Interviewer: The target is a fungal Trm112p-domain-containing protein: MRLLTHNLLQCHVKKCTTNNFPLNFAKVMTVEDREVEFHPQFIERMIPRLDFDALKAAMNQLNIMEEIPFDLNKEIESYTEDELKLLHGILMQKEIIDGEMVCKNCGHVYPIKDGIPNMLLEEDEVK

The starting nanobody, numbered sequentially along its chain, is: QVQLVESGGALVQPGGSLRLSCAASGRTDGPWSSRWYRQAPGKEREWVAYISDDGDVTLYEDSVKGRFTISRDDARNTVYLQMNSLKPEDTAVYYCAALFWWEDGSEDYWGQGTQVTVSS

A model of the two together, with the target as the first chain:
């Protein structure tokens, strides 16, 4: 799972409507860096859609805060190409292969297996 | 094929302490994380605490933070909830849940619950 994907995920439990984003990386067993072609215009289009507080929380839980040594909360025109490359590395090239995400409101656990988060709920899983 | 059995629920006075246990049996050969939930009469079930499979990550609901401690003993396949400074609003049935990891997937299991009553 990529961190761009994580930034778009909230808890899927029907009654969980507050404090349900972002999901906490409570356990990360395997993280890989995978080469992904850099497209600066794509990163620029994604920036206004990102929750940077959620991204910083995820980076802290993964212990990778040092990979973004600049202020994320700035105007899009202020980003350099090198900063866009670093952001691309975090959003697109970090892959969480195996781990668990936990909702901080309802405690539901979302396993990540082989890079795929299980976001499917059965009724008995939320009881 | 996992069974979870909660124990340690009791009647206790306000300010007292209890330790709940959640023992896992059956197919316990994979890594597993665990959670405690509670449900008071007439209320929705609420999350209380989480512990990762290695015990390195613990998370707590705000109202129990500083009073409750989740821990694990892997030799006994057991997770504990140490509850200190108990209040009448902690009165509930406490449920253990565990997510087990195997080579081909994961599965979530629930216990039957144990009653905690905090009353003068």
């Amino acid at each position: 799972m990529r961190l761009l994907t994580h930034n778009l995920l909230q808890c899927h439990v029907k009654k969980c409507t507050t404090n349900n984003f972002p999901l906490n990386f409570a356990k990360v067993m395997t993280v890989e860096d995978r080469e992904v072609e850099f497209h600066p215009q794509f990163i620029e289009r994604m920036i206004p859609r990102l929750d940077f507080d959620a991204l910083k929380a995820a980076m802290n839980q993964l212990n990778i805060m040092e990979e973004i040594p600049f202020d994320l909360n700035k105007e899009i025109e202020s980003y350099t190409e090198d900063e866009l490359k670093l952001l691309h590395g975090i959003l697109m090239q970090k892959e969480i292969i195996d781990g668990e995400m936990v909702c901080k409101n309802c405690g539901h656990v979302y396993p990540i297996k082989d890079g795929i988060p299980n976001m499917l709920l059965e009724e008995d899983e939320v009881k | 094929q996992v069974q979870l059995v909660e124990s340690g629920g009791a009647l206790v006075q306000p300010g007292g302490s209890l330790r709940l246990s959640c023992a896992a049996s059956g197919r316990t050969d994979g890594p597993w994380s665990s959670r405690w939930y509670r449900q008071a009469p007439g209320k929705e079930r609420e999350w209380v605490a989480y512990i990762s499979d290695d015990g390195d990550v613990t998370l707590y609901e705000d109202s129990v933070k500083g009073r409750f401690t989740i821990s694990r003993d892997d030799a006994r396949n057991t997770v504990y909830l140490q509850m200190n400074s108990l209040k009448p609003e902690d009165t509930a049935v406490y449920y253990c849940a565990a997510l087990f990891w195997w080579e081909d997937g994961s599965e979530d299991y629930w216990g039957q619950g144990t009653q905690v009553t905090v009353s003068s």

All structures and binding outcomes here are computed predictions, not measurements.

In the first trial, does changing binder Leu59 to Asp and Ser106 to Leu gain or lose affinity?

Designer: Neither; predicted affinity is conserved. In CDR2, Leu59 rests against target Val102, whereas Asp only grazes target Asn24 and Lys104. In CDR3, Ser106 hardly reaches target Pro111, while Leu packs against it and target Lys113. Binder Trp101 also picks up target Asp98. Losses and gains may cancel, and the start remains the parent sequence.

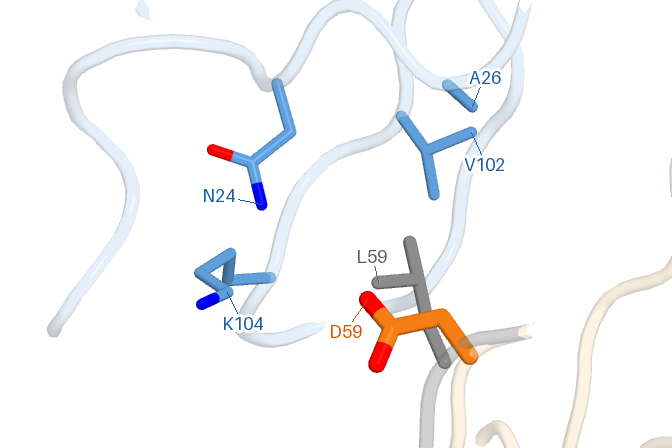
Binder Leu59 to Asp, with the old side chain gray, the new one orange, and target Asn24, Val102 and Lys104 blue. The close-ups each come from a single predicted structure, whose polar contacts are dashed; some don't hold up in repeat predictions, and the text doesn't count them.

Interviewer: Is binding preserved, improved or reduced following binder Val57 to Thr and Trp101 to Tyr?

Designer: Preserved, in the prediction. Thr57 in CDR2 keeps valine's contact with target Ala26 and adds a hydrogen bond to its backbone. In CDR3, Tyr101 retains tryptophan's contacts with target Glu100 and Pro111 but gives up Met29, Gly99, Ile112 and Lys113. The added bond may offset the smaller ring. Neither mutation is kept.

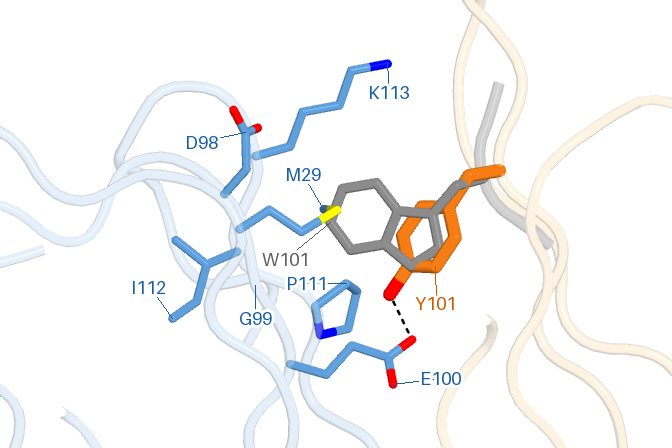
Binder Trp101 to Tyr, beside target Met29, Glu100, Pro111 and Lys113.

Interviewer: Does changing the nanobody's Ser33 to Phe and Asp53 to Tyr make it a better binder?

Designer: No, a far worse one is predicted. Ser33 in CDR1 hydrogen-bonds to target Glu100, and Asp53 in CDR2 forms a salt bridge with target Lys27. The variant has no reliable bound structure. Losing the serine hydroxyl, losing the charge or adding bulk could each be responsible.

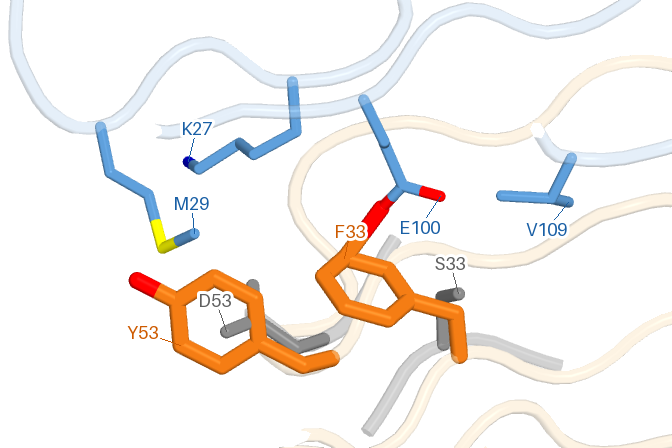
Binder Ser33 to Phe and Asp53 to Tyr, near target Lys27 and Glu100.

Interviewer: Does the nanobody gain or lose affinity with its Arg35 changed to Thr?

Designer: It loses a great deal of predicted affinity. Arg35 in CDR1 lies against target Val109, and the variant cannot be placed with confidence. Arginine's long side chain can pack on a nonpolar surface, and threonine is probably too short to do so here.

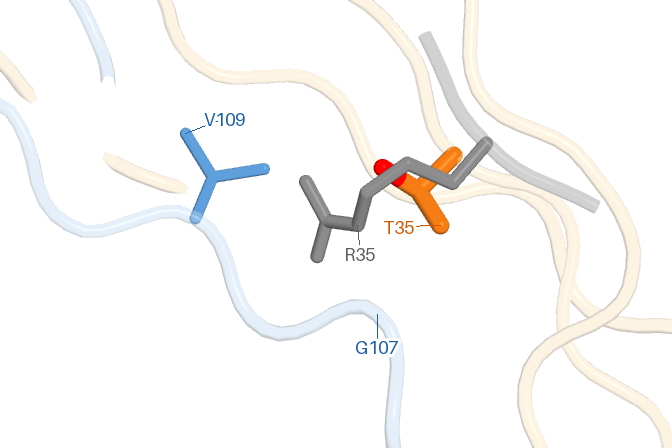
Binder Arg35 to Thr, with target Gly107 and Val109.

Interviewer: What happens to binding following binder Val57 to Phe?

Designer: It is predicted to improve. Valine touches only target Ala26, while the ring also covers Asn24, plausibly burying more of that strand. Elsewhere, binder Trp47 gains target Asn105 and binder Leu59 gains target Lys104, though binder Leu99 leaves target Pro111. This becomes the parent sequence.

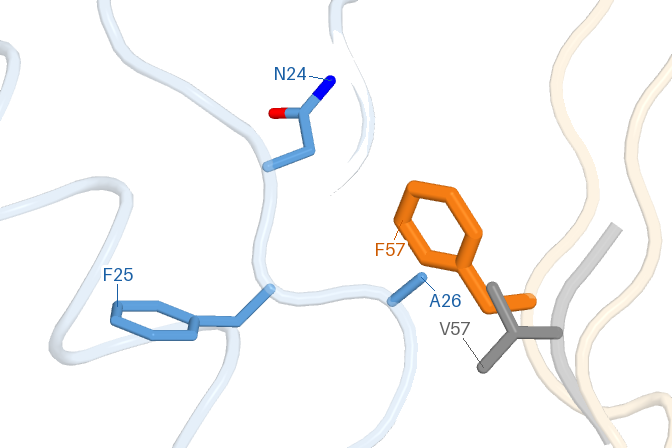
Binder Val57 to Phe, beside target Asn24, Phe25 and Ala26.

Interviewer: Does switching that Phe57 to Thr make a better binder?

Designer: No, it's about the same in the prediction. Threonine gives up target Asn24, and the added contacts of binder Trp47 and Leu59 go too. But it still touches target Ala26 and hydrogen-bonds to its backbone, so a polar bond apparently can stand in for the ring's packing. Phe57 stays.

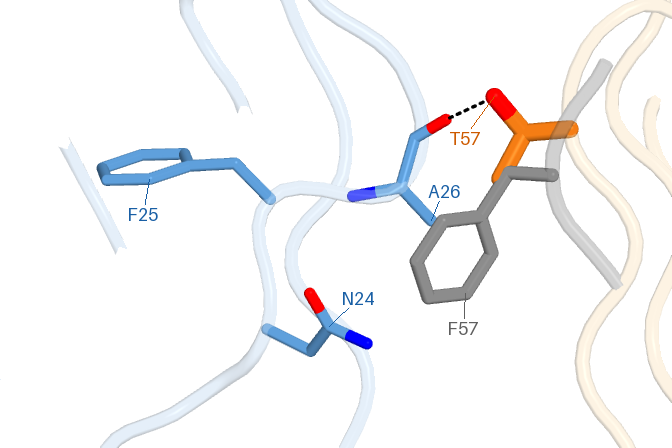
Binder Phe57 to Thr, beside target Asn24, Phe25 and Ala26.

Interviewer: Is affinity gained or lost with binder Arg35 to Lys and Ser52 to Gly?

Designer: Predicted affinity falls sharply. In the parent sequence, Arg35 meets target Val109 and Ser52 in CDR2 skims target Ala26; the variant has no dependable placement. Lysine keeps the charge but lacks arginine's flat guanidinium group, and glycine may loosen the loop. This trial cannot separate the two effects.

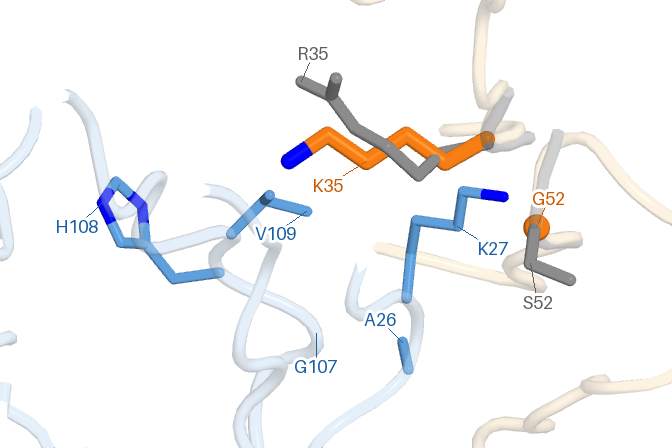
Binder Arg35 to Lys and Ser52 to Gly, near target Ala26, Gly107 and Val109.

Interviewer: Is binding preserved, improved or reduced following binder Ser33 to Lys?

Designer: Greatly reduced, by prediction. Serine hydrogen-bonds to target Glu100, and although lysine could in principle pair with that acid, no convincing complex emerges. The site probably has room for a short hydrogen-bond donor but not a long charged one.

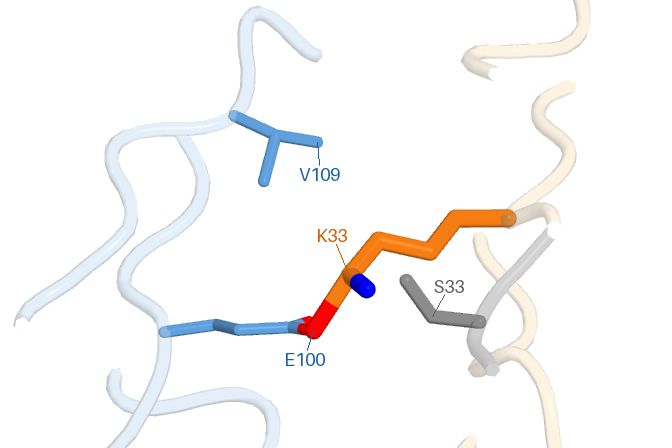
Binder Ser33 to Lys, with target Glu100 and Val109.

Interviewer: Does the nanobody bind better with its Ser106 changed to Thr?

Designer: Yes, it is predicted to bind far better. Both residues only brush target Pro111, so the direct contact doesn't explain it. Binder Leu99 regains target Pro111 and binder Trp101 adds target Asp98, while binder Leu59 loses target Val102. The branched threonine may steady CDR3. Thr106 joins Phe57 in the parent sequence.

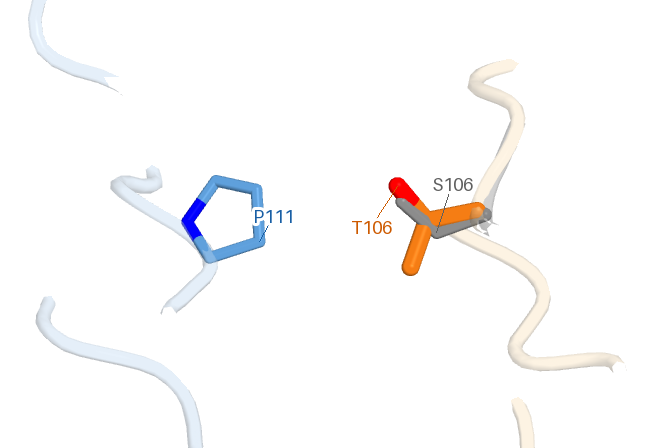
Binder Ser106 to Thr, near target Pro111.

Interviewer: Does changing binder Phe57 to Tyr and Gly105 to Tyr gain or lose affinity?

Designer: It gains predicted affinity. Where Phe57 simply leans on target Asn24, Tyr57 hydrogen-bonds to it, while keeping target Ala26 and reaching Val102. Binder Leu59 returns to that valine too. Position 105 in CDR3 scarcely meets target Lys113 before or after. The contacts point toward the hydroxyl of Tyr57, but neither mutation is isolated. Both are carried forward.

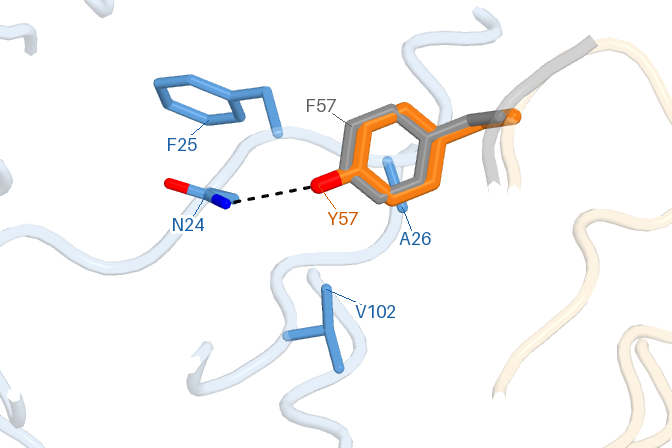
Binder Phe57 to Tyr, with target Asn24, Ala26 and Val102.

Interviewer: How does binding respond to binder Tyr57 to Thr with Trp101 to Tyr?

Designer: Computed binding is greatly reduced. Thr57 bonds to the backbone of target Ala26 but loses Asn24 and Val102. Tyr101 holds only target Glu100, giving up Met29, Asp98, Gly99, Pro111 and Lys113. The same pair of residues is neutral in the starting sequence; here it may cost more because it replaces a better-connected residue 57 and also forfeits the ring's contact with target Pro111.

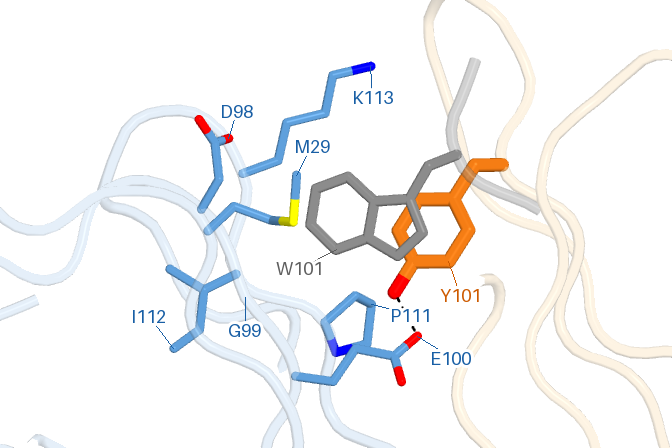
Binder Trp101 to Tyr, among target Met29, Asp98, Glu100 and Pro111.

Interviewer: Does changing the nanobody's Ser33 to Gly make it a better binder?

Designer: No, a much worse one is expected. Glycine has no hydroxyl to offer target Glu100, and the variant's position on the target is uncertain. Crowding cannot explain this one. Taken with lysine, it suggests the site needs both small size and a hydrogen bond.

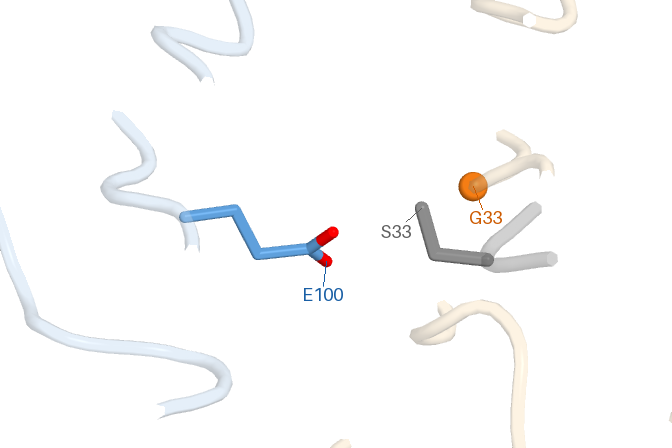
Binder Ser33 to Gly, beside target Glu100.

Interviewer: Is affinity gained or lost with binder Tyr57 to Val?

Designer: Modelled affinity is lost. Valine keeps target Ala26 but neither bonds to Asn24 nor reaches Val102, and binder Trp47 and Leu59 lose target Asn105 and Lys104, respectively. New contacts elsewhere, including a backbone hydrogen bond from binder Trp102 to target Lys113, apparently don't compensate. Tyr57 stays.

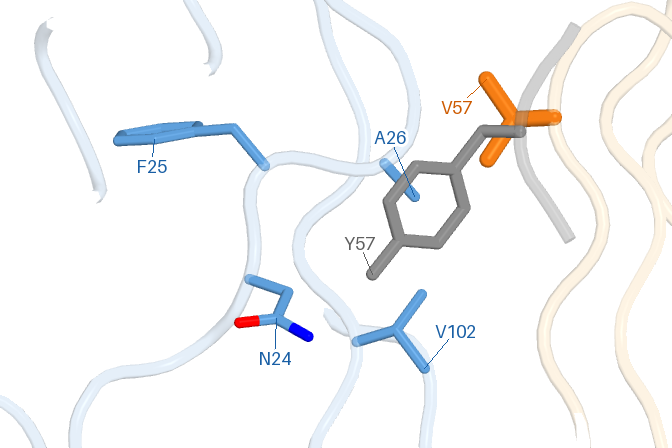
Binder Tyr57 to Val, with target Asn24, Ala26 and Val102.

Interviewer: Is binding preserved, improved or reduced following binder Tyr50 to Leu and Asp54 to Glu?

Designer: Reduced by a wide margin, the prediction says. Both sit in CDR2. Tyr50 lies across target Ala26, Val102 and Val109 and hydrogen-bonds to Glu100, while Asp54 pairs with target Lys27. No trustworthy arrangement emerges for the variant. Leucine lacks the ring and hydroxyl, and the longer glutamate could misplace the charge, so either may contribute.

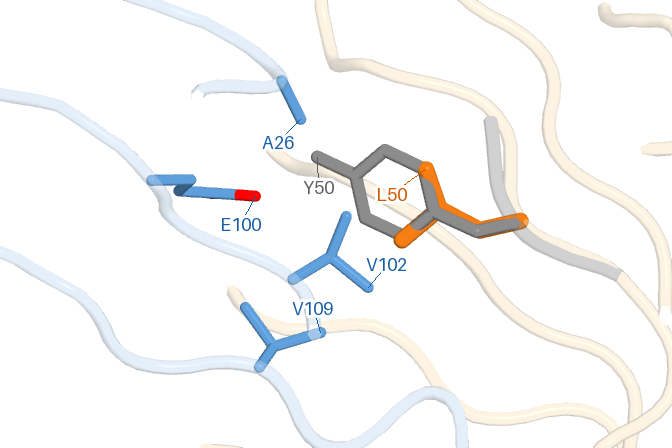
Binder Tyr50 to Leu, laid onto the parent sequence's pose, with target Ala26, Glu100, Val102 and Val109.

Interviewer: Do binder Trp101 to Arg and Asp108 to Thr make for better binding?

Designer: No, predicted binding is worse. Arg101 forms a salt bridge with target Glu100 but loses tryptophan's broad packing, including target Met29, Pro111 and Lys113. Position 108 in CDR3 has no lasting target contact either way. A charge pair seems a poor substitute for the ring, though an indirect effect of Thr108 is possible.

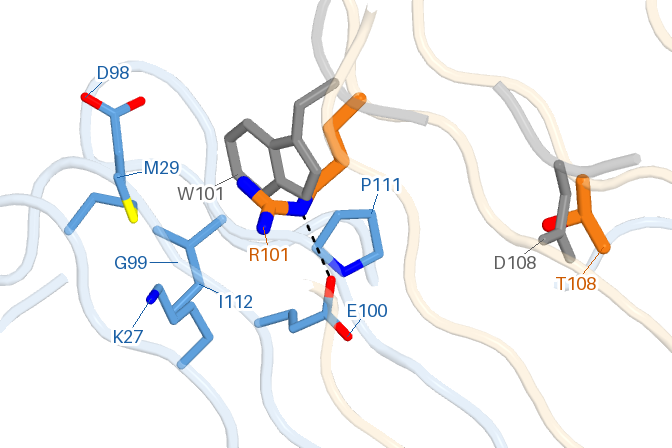
Binder Trp101 to Arg and Asp108 to Thr, with target Met29, Asp98, Glu100 and Pro111.

Interviewer: Does changing binder Trp101 to Tyr and Glu103 to Arg gain or lose affinity?

Designer: It loses heavily in predicted affinity. In the parent sequence, Trp101 covers the patch around target Glu100, and Glu103 in CDR3 makes a backbone hydrogen bond to target Lys113. The variant's contacts cannot be read reliably. A smaller ring may cover less surface, and a positive charge near that lysine may add repulsion.

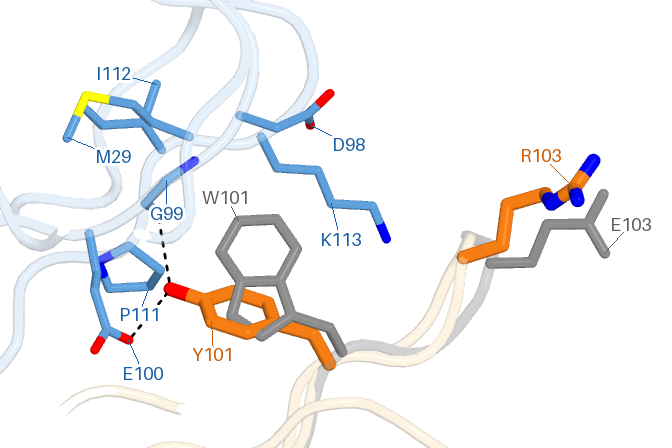
Binder Trp101 to Tyr and Glu103 to Arg, near target Glu100, Pro111 and Lys113.

Interviewer: And how does binding fare following binder Tyr57 to Val with Asp108 to Thr?

Designer: It is predicted to be reduced. Val57 again keeps only target Ala26, losing Asn24 and Val102. Asp108 has no steady partner, and Thr108 only just reaches target Glu125. The result resembles Tyr57 to Val alone, so that mutation probably accounts for it.

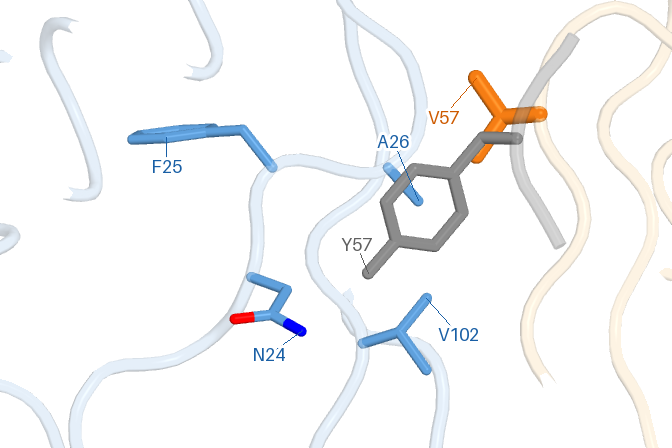
Binder Tyr57 to Val, beside target Asn24, Phe25, Ala26 and Val102.

Interviewer: Which design ranks best overall?

Designer: The one carrying Val57 to Tyr, Gly105 to Tyr and Ser106 to Thr. It has a confidently modelled interface and is predicted to bind far better than the start: QVQLVESGGALVQPGGSLRLSCAASGRTDGPWSSRWYRQAPGKEREWVAYISDDGDYTLYEDSVKGRFTISRDDARNTVYLQMNSLKPEDTAVYYCAALFWWEDYTEDYWGQGTQVTVSS

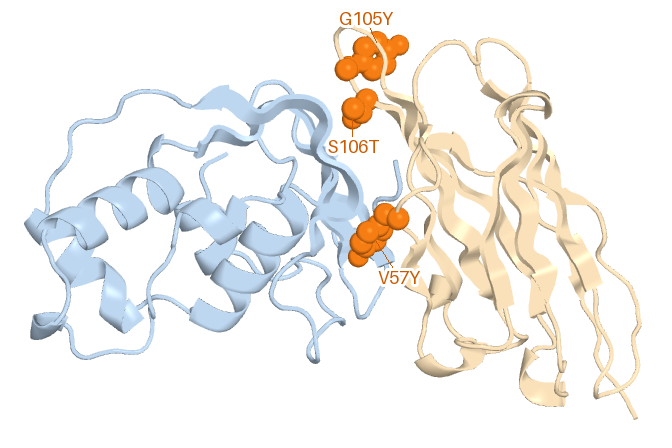
The whole final complex, with the target pale blue, the binder pale orange, and binder Tyr57, Tyr105 and Thr106 as orange spheres.

Interviewer: What does this target want from a binder?

Designer: The predictions favor aromatic side chains lying across its strands, with hydrogen bonds converging on target Glu100 from binder Ser33, Tyr50 and Trp101. They favor a small hydroxyl side chain at binder position 33, arginine's reach at 35 toward target Val109, and a broad ring at 101. The best design also keeps binder Asp53 and Asp54 paired with target Lys27, and framework Glu44 and Trp47 against target loops, though no trial isolates those.

At binder position 57, tyrosine is preferred to valine, probably because it combines packing with a hydrogen bond. Threonine is strongly preferred to serine at 106, perhaps through loop shape, while the separate contribution of Tyr105 is unknown.

The predictions argue against lysine or glycine at binder position 33 and threonine at 35. They also discourage trading a close fit for a positive charge merely because target Glu100 is nearby.